# Mutating a nanobody against a Nitrospira TonB C-terminal domain-containing protein

The target was a TonB C-terminal domain-containing protein from Nitrospira.

Target sequence: MNHPAIARTIPSRPDYGWLKDLLKRRIMSLQAYPRLARMQGWEGIVVVRATIKNDGSLLDAVVTESSGYASLDEDALKLMQRACPIRLQHDLGQSHIEVLIPVHYRLE

Starting nanobody, numbered sequentially along the chain: QVQLVESGGGLVQTGDSLRLSCAASGRTISTDGMGWFRQAPGKERELVAAIIGSSGTTYYADFAKGRFTISRDNAKNMLYLRMSSLKPEDTAVYYCAALKYLRLTLRVENFDYWGQGTQVTVSS

Predicted structure:
Amino acid sequence: MNHPAIARTIPSRPDYGWLKDLLKRRIMSLQAYPRLARMQGWEGIVVVRATIKNDGSLLDAVVTESSGYASLDEDALKLMQRACPIRLQHDLGQSHIEVLIPVHYRLE
Amino acid sequence: QVQLVESGGGLVQTGDSLRLSCAASGRTISTDGMGWFRQAPGKERELVAAIIGSSGTTYYADFAKGRFTISRDNAKNMLYLRMSSLKPEDTAVYYCAALKYLRLTLRVENFDYWGQGTQVTVSS
Repeated sequence: MNHPAIARTIPSRPDYGWLKDLLKRRIMSLQAYPRLARMQGWEGIVVVRATIKNDGSLLDAVVTESSGYASLDEDALKLMQRACPIRLQHDLGQSHIEVLIPVHYRLE
Repeated sequence: QVQLVESGGGLVQTGDSLRLSCAASGRTISTDGMGWFRQAPGKERELVAAIIGSSGTTYYADFAKGRFTISRDNAKNMLYLRMSSLKPEDTAVYYCAALKYLRLTLRVENFDYWGQGTQVTVSS
């Protein structure tokens, strides 16, 4: 005889790691180094807060942490725009969510 | 502290030209997003034009294309809107606005700093 499982009612945040990974991979596949930044040797990380709708489209993108170089920051926003719409692997569980995506600019 | 002060509004006739100015203080506009919005009586505030980032990429509302030009003078920290071929439907209070953070969406609710507005009235 099986007993019903007792549900724990602690609220949990949905884990959007899969969405962050998906966006990072898409960004890496689209990324090209801005010409001025490459010529100047500029490197850095731009953190973009992306607002993703449950259909995978991009509602908004905001640079929340600058690389220190406007050309890299602007490229990161355009890159996020081109990365969407994205094919979602799972239901978001709400109409949209915000994720923080680091965009890396490094010269090899 | 960001402070934005518009000037250059007034009463003009259909077909006239007018240049609006916005003096910004407390921040450098060379890498930020700034724009002009307008609000006619009984209507919602709407984007007219914006200039974004160090490259100076410009965006225009459909009604502004071909008639209005946004520009900036980074040395003077000034934003301009040159309006030509003015029509009575351009009558509105015109506002200068600025973003706190560089962002993709240029909607009213996304601009953080606002001027007091300058009235433009275009008579028929």

All of the structures and effects on binding described here come from computation, not from experiments.

## Gly53Ser/Thr105His

Computed binding went down with Gly53Ser/Thr105His, and the starting design stayed in place. Thr105, in the nanobody's CDR3 loop, had hydrogen-bonded to the target's Asp60 and to the backbone of Leu59, both on a strand. The bulkier histidine still lay against Asp60 but made none of those bonds.

In CDR2, Ser53 lost glycine's faint contact with the target's Glu74, and neighboring Ser54 lost its backbone hydrogen bond to that residue. Either set of losses could explain the decline.

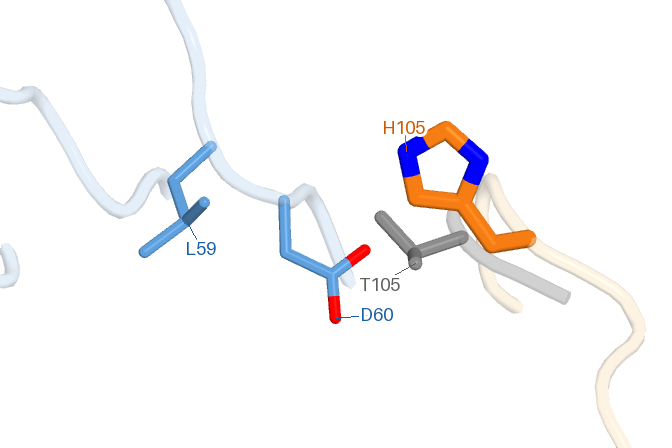
Thr105His beside target Leu59 and Asp60, with the old side chain in gray, the new one in orange and the target's residues in blue. Only one of the repeated predictions is pictured each time, with dashes for its possible hydrogen bonds; a bond that most other predictions lack is treated as absent in the text.

## Leu104Thr/Thr105Asn

Leu104Thr/Thr105Asn improved the modelled interface and became the best design so far. In CDR3, Leu104 had rested against the target's Leu58, Ala61 and Gln81, with a backbone-to-backbone hydrogen bond to Ala61. Threonine kept that bond, touched Leu77 and Gln81, and added hydrogen bonds to Asp60 and the Ala61 backbone. Its hydroxyl probably suited the polar groups along this strand, which leucine's side chain could not bond to.

Asn105 gave up threonine's side-chain bond to Asp60, but kept the backbone bond to it and the bond to Leu59. The two mutations were not tested separately.

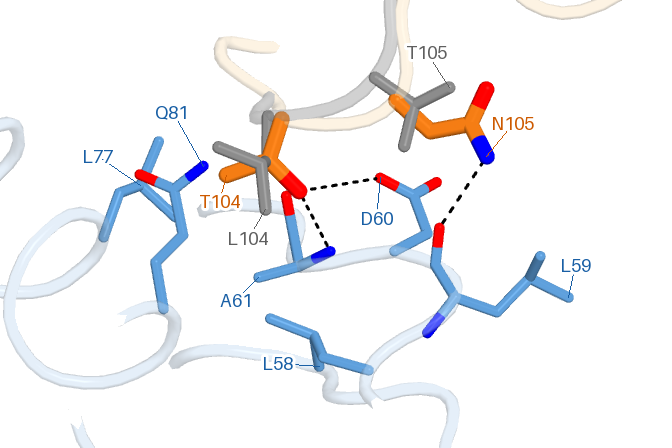
Leu104Thr/Thr105Asn with target Leu58, Leu59, Asp60, Ala61, Leu77 and Gln81.

## Leu102Arg/Thr104Lys

Predicted binding was far weaker for Leu102Arg/Thr104Lys, which was set aside. Leu102, in CDR3, had made a backbone hydrogen bond with the target's Val63 and nestled between that residue and Asp73, Glu74 and Leu77 on the adjacent helix. The mutant could not be placed reliably on the target, so its contacts were unknown. Long, charged side chains may have fitted poorly where leucine and threonine sat, despite the acidic residues nearby.

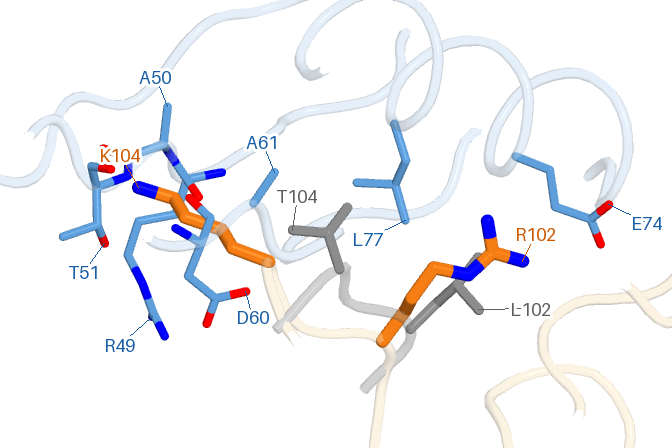
Leu102Arg/Thr104Lys laid onto the earlier design's pose, near target residues including Asp60, Ala61, Glu74 and Leu77.

## Ser55Asn/Thr104Phe

Ser55Asn/Thr104Phe was computed to be unfavorable and was not kept. Ser55, in CDR2, had hydrogen-bonded to the target's Glu74 through both backbone and side chain, whereas asparagine only grazed it. Phe104 spread across the target from Leu58 to Ala61, touched Gln81 and retained the backbone pairing with Ala61, but it lacked threonine's other hydrogen bonds. The broader contact apparently did not make up for the polar bonds lost at the two positions.

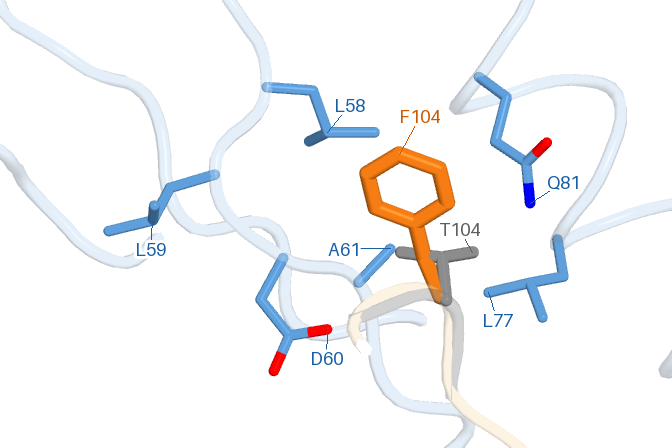
Thr104Phe with target Leu58, Leu59, Asp60, Ala61, Leu77 and Gln81.

## Gly53Ala/Arg103Met

The modelled interface deteriorated sharply with Gly53Ala/Arg103Met, and the mutant was dropped with no dependable binding position. In CDR3, Arg103 had formed a salt bridge with the target's Asp60 and leaned on Val62, although it also sat near the like charge of Arg49. Methionine is long and flexible but cannot form a salt bridge, which was a plausible cause. The methyl group added at position 53, where glycine had brushed Glu74, may also have contributed.

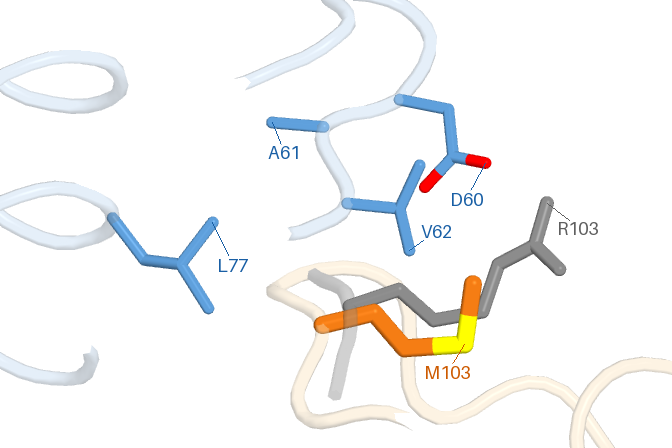
Arg103Met with target Asp60, Ala61, Val62 and Leu77.

## Tyr101Arg/Val108Ala

Computed binding went up with Tyr101Arg/Val108Ala, making it the best design so far. Both positions are in CDR3. Arg101 lay against the target's Val62 as tyrosine had, presumably using the hydrocarbon stretch of its side chain. Neither valine nor alanine at 108 made a lasting contact with the target. These contacts did not explain the gain or show which mutation supplied it.

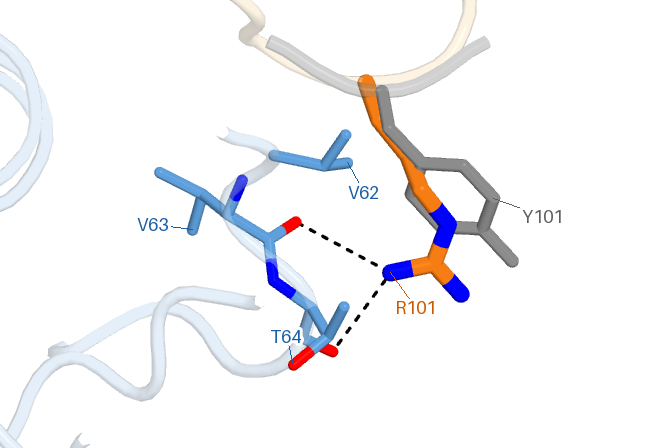
Tyr101Arg beside target Val62, Val63 and Thr64.

## Arg101Lys/Asn105Arg

Arg101Lys/Asn105Arg left predicted binding about the same, so the best design so far kept Arg101 and Asn105. Lysine, another long and positive residue, preserved the contact with the target's Val62. Arg105 lost the hydrogen bond to the Leu59 backbone, but lay along Leu59 and Asp60 and kept its own backbone bond to Asp60. It formed no salt bridge with that aspartate. Both positions seemed to allow some variety, though opposing effects could have cancelled.

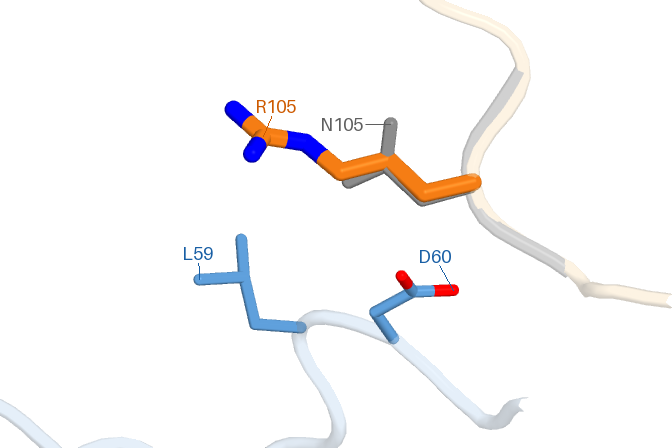
Asn105Arg beside target Leu59 and Asp60.

## Met34Ser/Ser54Ala

Predicted binding was stronger with Met34Ser/Ser54Ala, and this mutant took over as the best design so far. Position 34, in CDR1, had no persistent contact with the target before or after. Ala54 lost serine's side-chain hydrogen bond to the target's Glu74 while keeping the backbone one, so the hydroxyl was evidently dispensable in this combination. No new contact at either position accounted for the improvement, and an indirect effect on loop shape was only a possibility.

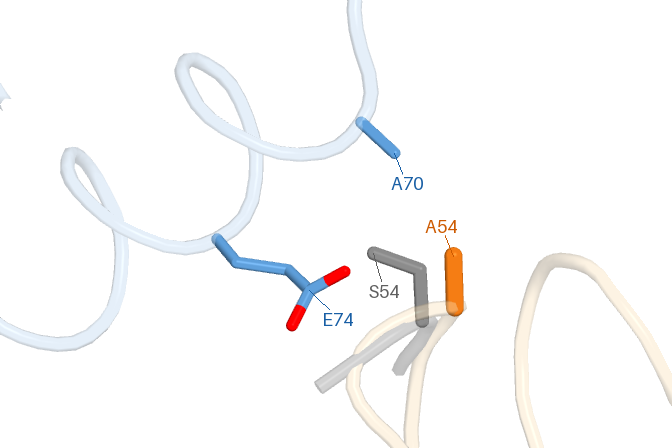
Ser54Ala with target Ala70 and Glu74.

## Leu102Lys/Asn105Ser

Leu102Lys/Asn105Ser was expected to hurt binding severely and was discarded. No trustworthy arrangement of the complex emerged. Lysine put a charge where leucine had met the target's hydrophobic Val63 and Leu77, while serine shortened the side chain that had reached the Leu59 backbone. Position 102 was the likelier culprit, since 105 had accommodated threonine, asparagine and arginine.

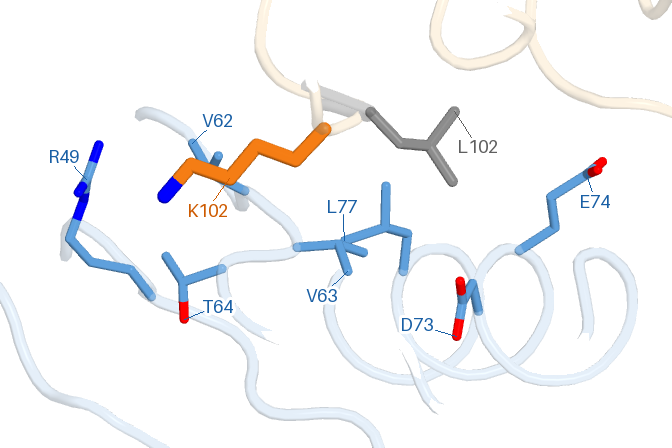
Leu102Lys laid onto the earlier design's pose, near target residues including Val63, Asp73, Glu74 and Leu77.

## Ile52His/Asn105Gln

With Ile52His/Asn105Gln, computed binding fell, and neither mutation was carried forward. Glutamine offers the same amide as asparagine, one carbon farther out. It kept the contact and backbone bond with the target's Asp60 but missed the hydrogen bond to Leu59. Arg105 had lost that bond too with no net penalty, so this was at most a partial explanation. Position 52, in CDR2, made no regular target contact as either residue, although histidine might have disturbed the loop.

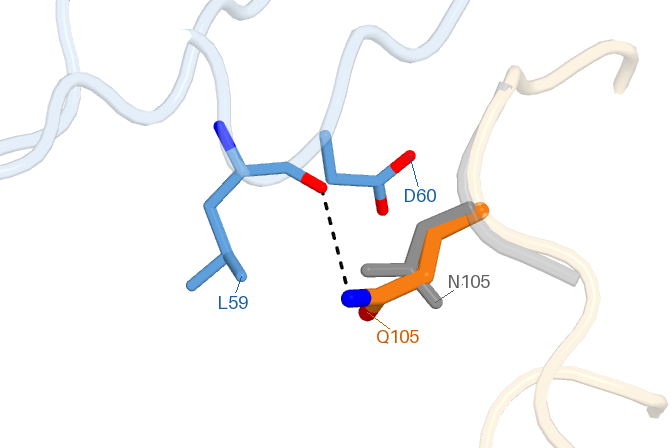
Asn105Gln beside target Leu59 and Asp60.

## Arg103Ile/Thr104Asp

Arg103Ile/Thr104Asp was computed to be highly unfavorable and was rejected, with its position on the target unresolved. Both original residues had engaged the target's Asp60, arginine through a salt bridge and threonine through hydrogen bonds. The mutant removed the positive partner and introduced a negative charge next door, probably turning attraction into repulsion.

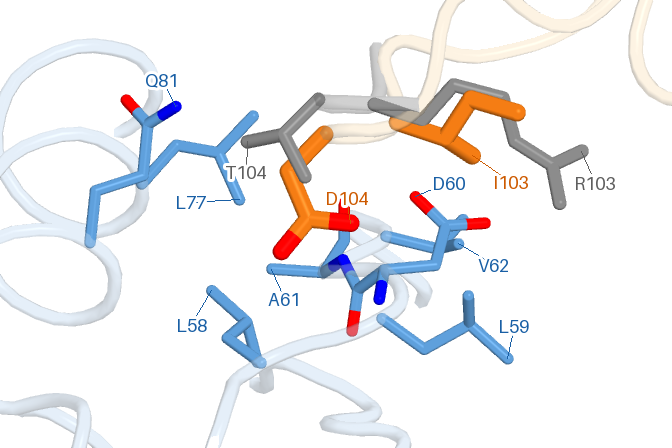
Arg103Ile/Thr104Asp laid onto the earlier design's pose, near target residues including Asp60, Ala61, Val62 and Leu77.

## Leu102Tyr/Arg103Asn

Computed binding dropped steeply for Leu102Tyr/Arg103Asn, leaving the best design so far unchanged. This mutant also lacked a credible docked structure. Tyrosine's ring may have been too large for leucine's place between the target's Val63 and the helix. Asparagine, short and neutral, could not reproduce arginine's salt bridge to Asp60. Either change might have been enough.

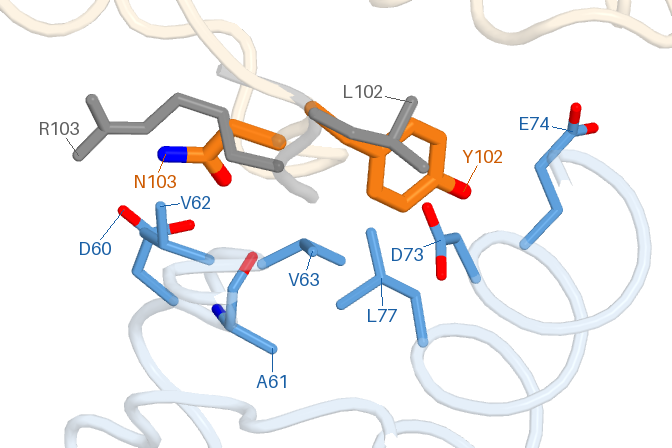
Leu102Tyr/Arg103Asn laid onto the earlier design's pose, near target residues including Asp60, Val62, Val63 and Leu77.

## Gly53Lys/Leu102Val

Gly53Lys/Leu102Val made the modelled interface much worse and was not adopted. Valine kept the backbone pairing with the target's Val63 and still touched Val63 and Leu77, but the shorter side chain no longer reached Asp73 or Glu74. Lys53 found no stable partner, even with Glu74 nearby.

The losses spread further: the nanobody's Ala54 and Ser55 lost their backbone bonds to Glu74, and Thr104 lost a backbone bond it had been making to Asp60. An underfilled site at 102, a CDR2 reshaped by the loss of glycine, or both could have loosened the fit.

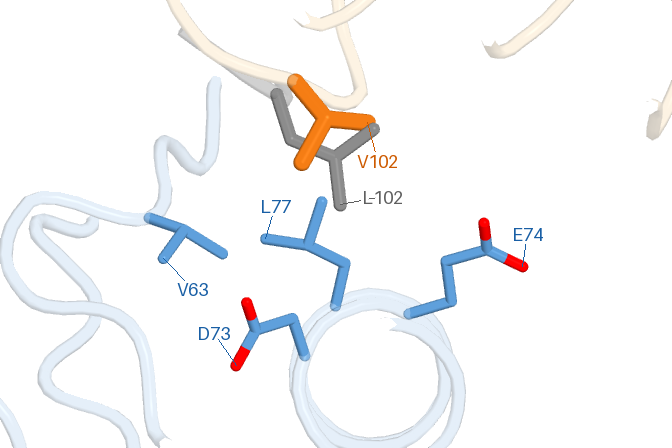
Leu102Val with target Val63, Asp73, Glu74 and Leu77.

## Ala54Thr/Ser55Arg

Predicted binding weakened with Ala54Thr/Ser55Arg, so Ala54 and Ser55 stayed. Thr54 kept the backbone bond to the target's Glu74 and added a side-chain hydrogen bond and closer contact. Arg55, however, lost serine's bonds to Glu74 and ended up near the target's positively charged Lys78.

In CDR3, Arg101 also lost a hydrogen bond to the target's Thr64 backbone, present in the best design so far, and came near Arg49. These losses and like-charge encounters probably outweighed anything threonine offered.

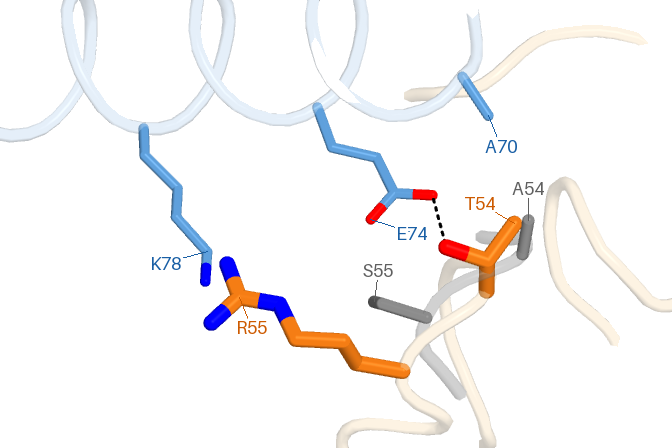
Ala54Thr/Ser55Arg with target Ala70, Glu74 and Lys78.

## Arg103Gln/Asn110Asp

The modelled interface suffered badly under Arg103Gln/Asn110Asp, and the mutant went no further. Glutamine still touched the target's Val62 and removed the like-charge pairing with Arg49, but the salt bridge to Asp60 was gone. In CDR3, Asp110 lost asparagine's marginal contact with Asp60, whose charge it now shared.

The nanobody's Thr104 and Asn105 both lost backbone bonds to Asp60, while Arg101 lost its bond to Thr64 and approached Arg49. This suggested that charge matching around Asp60 helped seat the whole loop.

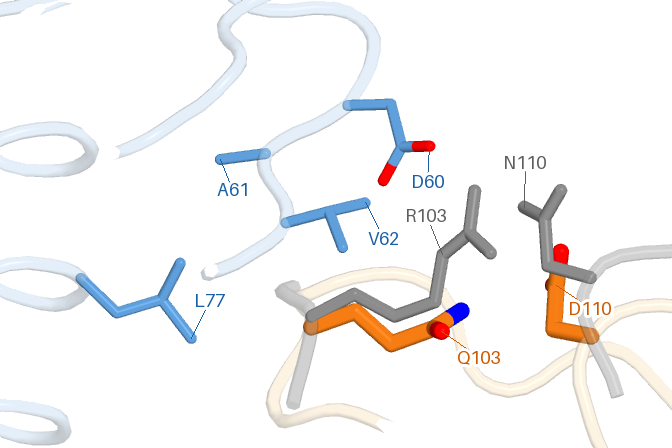
Arg103Gln/Asn110Asp with target Asp60, Ala61, Val62 and Leu77.

## Leu102Trp/Thr104Trp

Leu102Trp/Thr104Trp was expected to hurt greatly and was also set aside. The prediction did not settle on a convincing complex. Leucine and threonine had both touched the target's Leu77 while their backbones paired with the strand. Tryptophans at both positions probably crowded the space between strand and helix, preventing that close approach.

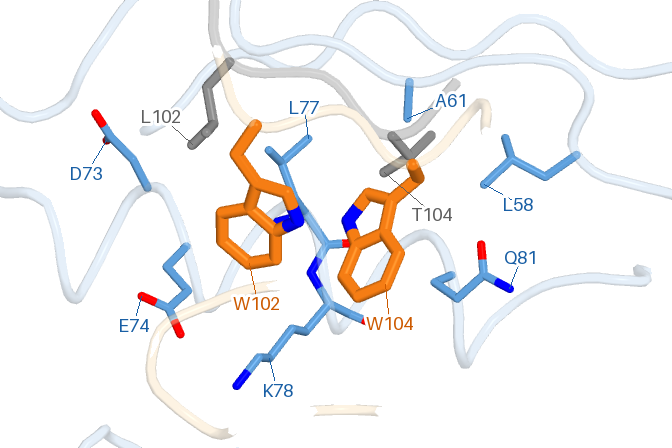
Leu102Trp/Thr104Trp with target residues including Leu58, Ala61, Glu74, Leu77 and Gln81.

## Leu102Phe/Thr104Lys

Leu102Phe/Thr104Lys was predicted to bind far more weakly and was not retained. Its placement was too uncertain to reveal new contacts. Phenylalanine is hydrophobic like leucine, but its flat ring may not have fitted beside the target's Val63 and Leu77. Lysine again removed the compact hydroxyl-bearing side chain that had bonded to Asp60 and Ala61, so the blame could not be assigned to one position.

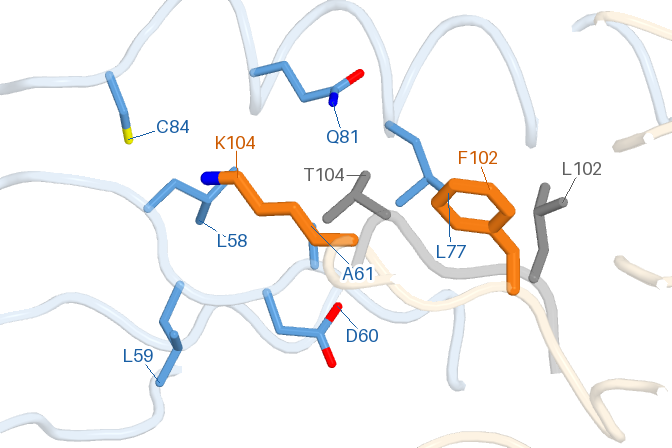
Leu102Phe/Thr104Lys laid onto the earlier design's pose, near target residues including Asp60, Ala61, Leu77 and Gln81.

## The best design and what this target wants

The best design overall carried Met34Ser/Ser54Ala/Tyr101Arg/Leu104Thr/Thr105Asn/Val108Ala. Its predicted binding was much stronger than that of the starting nanobody, and its interface was modelled with confidence.

Final sequence: QVQLVESGGGLVQTGDSLRLSCAASGRTISTDGSGWFRQAPGKERELVAAIIGASGTTYYADFAKGRFTISRDNAKNMLYLRMSSLKPEDTAVYYCAALKRLRTNLRAENFDYWGQGTQVTVSS

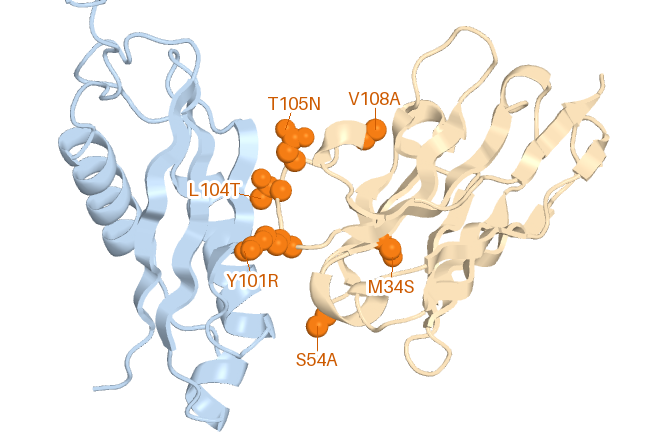
The whole final complex, with the target in pale blue, the nanobody in pale orange and the side chains that differ from the start as orange spheres.

The predictions favored a CDR3 running along the target's strand from Leu59 to Thr64, with nanobody positions 102 and 104 pairing backbone to backbone with Val63 and Ala61. They preferred a medium-sized hydrophobic leucine at 102, between strand and helix, and a positive arginine at 103 to meet Asp60. Every mutant that replaced either was computed to be far worse, although each also carried a second mutation.

At 104, the models favored threonine, small and able to hydrogen-bond to Asp60 and Ala61. The flanking positions looked more forgiving: arginine or lysine could lie against Val62 from 101, and asparagine or arginine could accompany Leu59 and Asp60 from 105. In CDR2, the preferred arrangement was Gly53, Ala54 and Ser55, with the backbone at 54 and 55 and the serine hydroxyl holding the target's Glu74.

The predictions argued against aromatic, charged or shorter side chains at 102, bulky or charged ones at 104, losing the positive charge at 103, and adding acidic residues near the target's Asp60. They also discouraged replacing Gly53 or enlarging Ser55, particularly to a positive residue that would face the target's Lys78.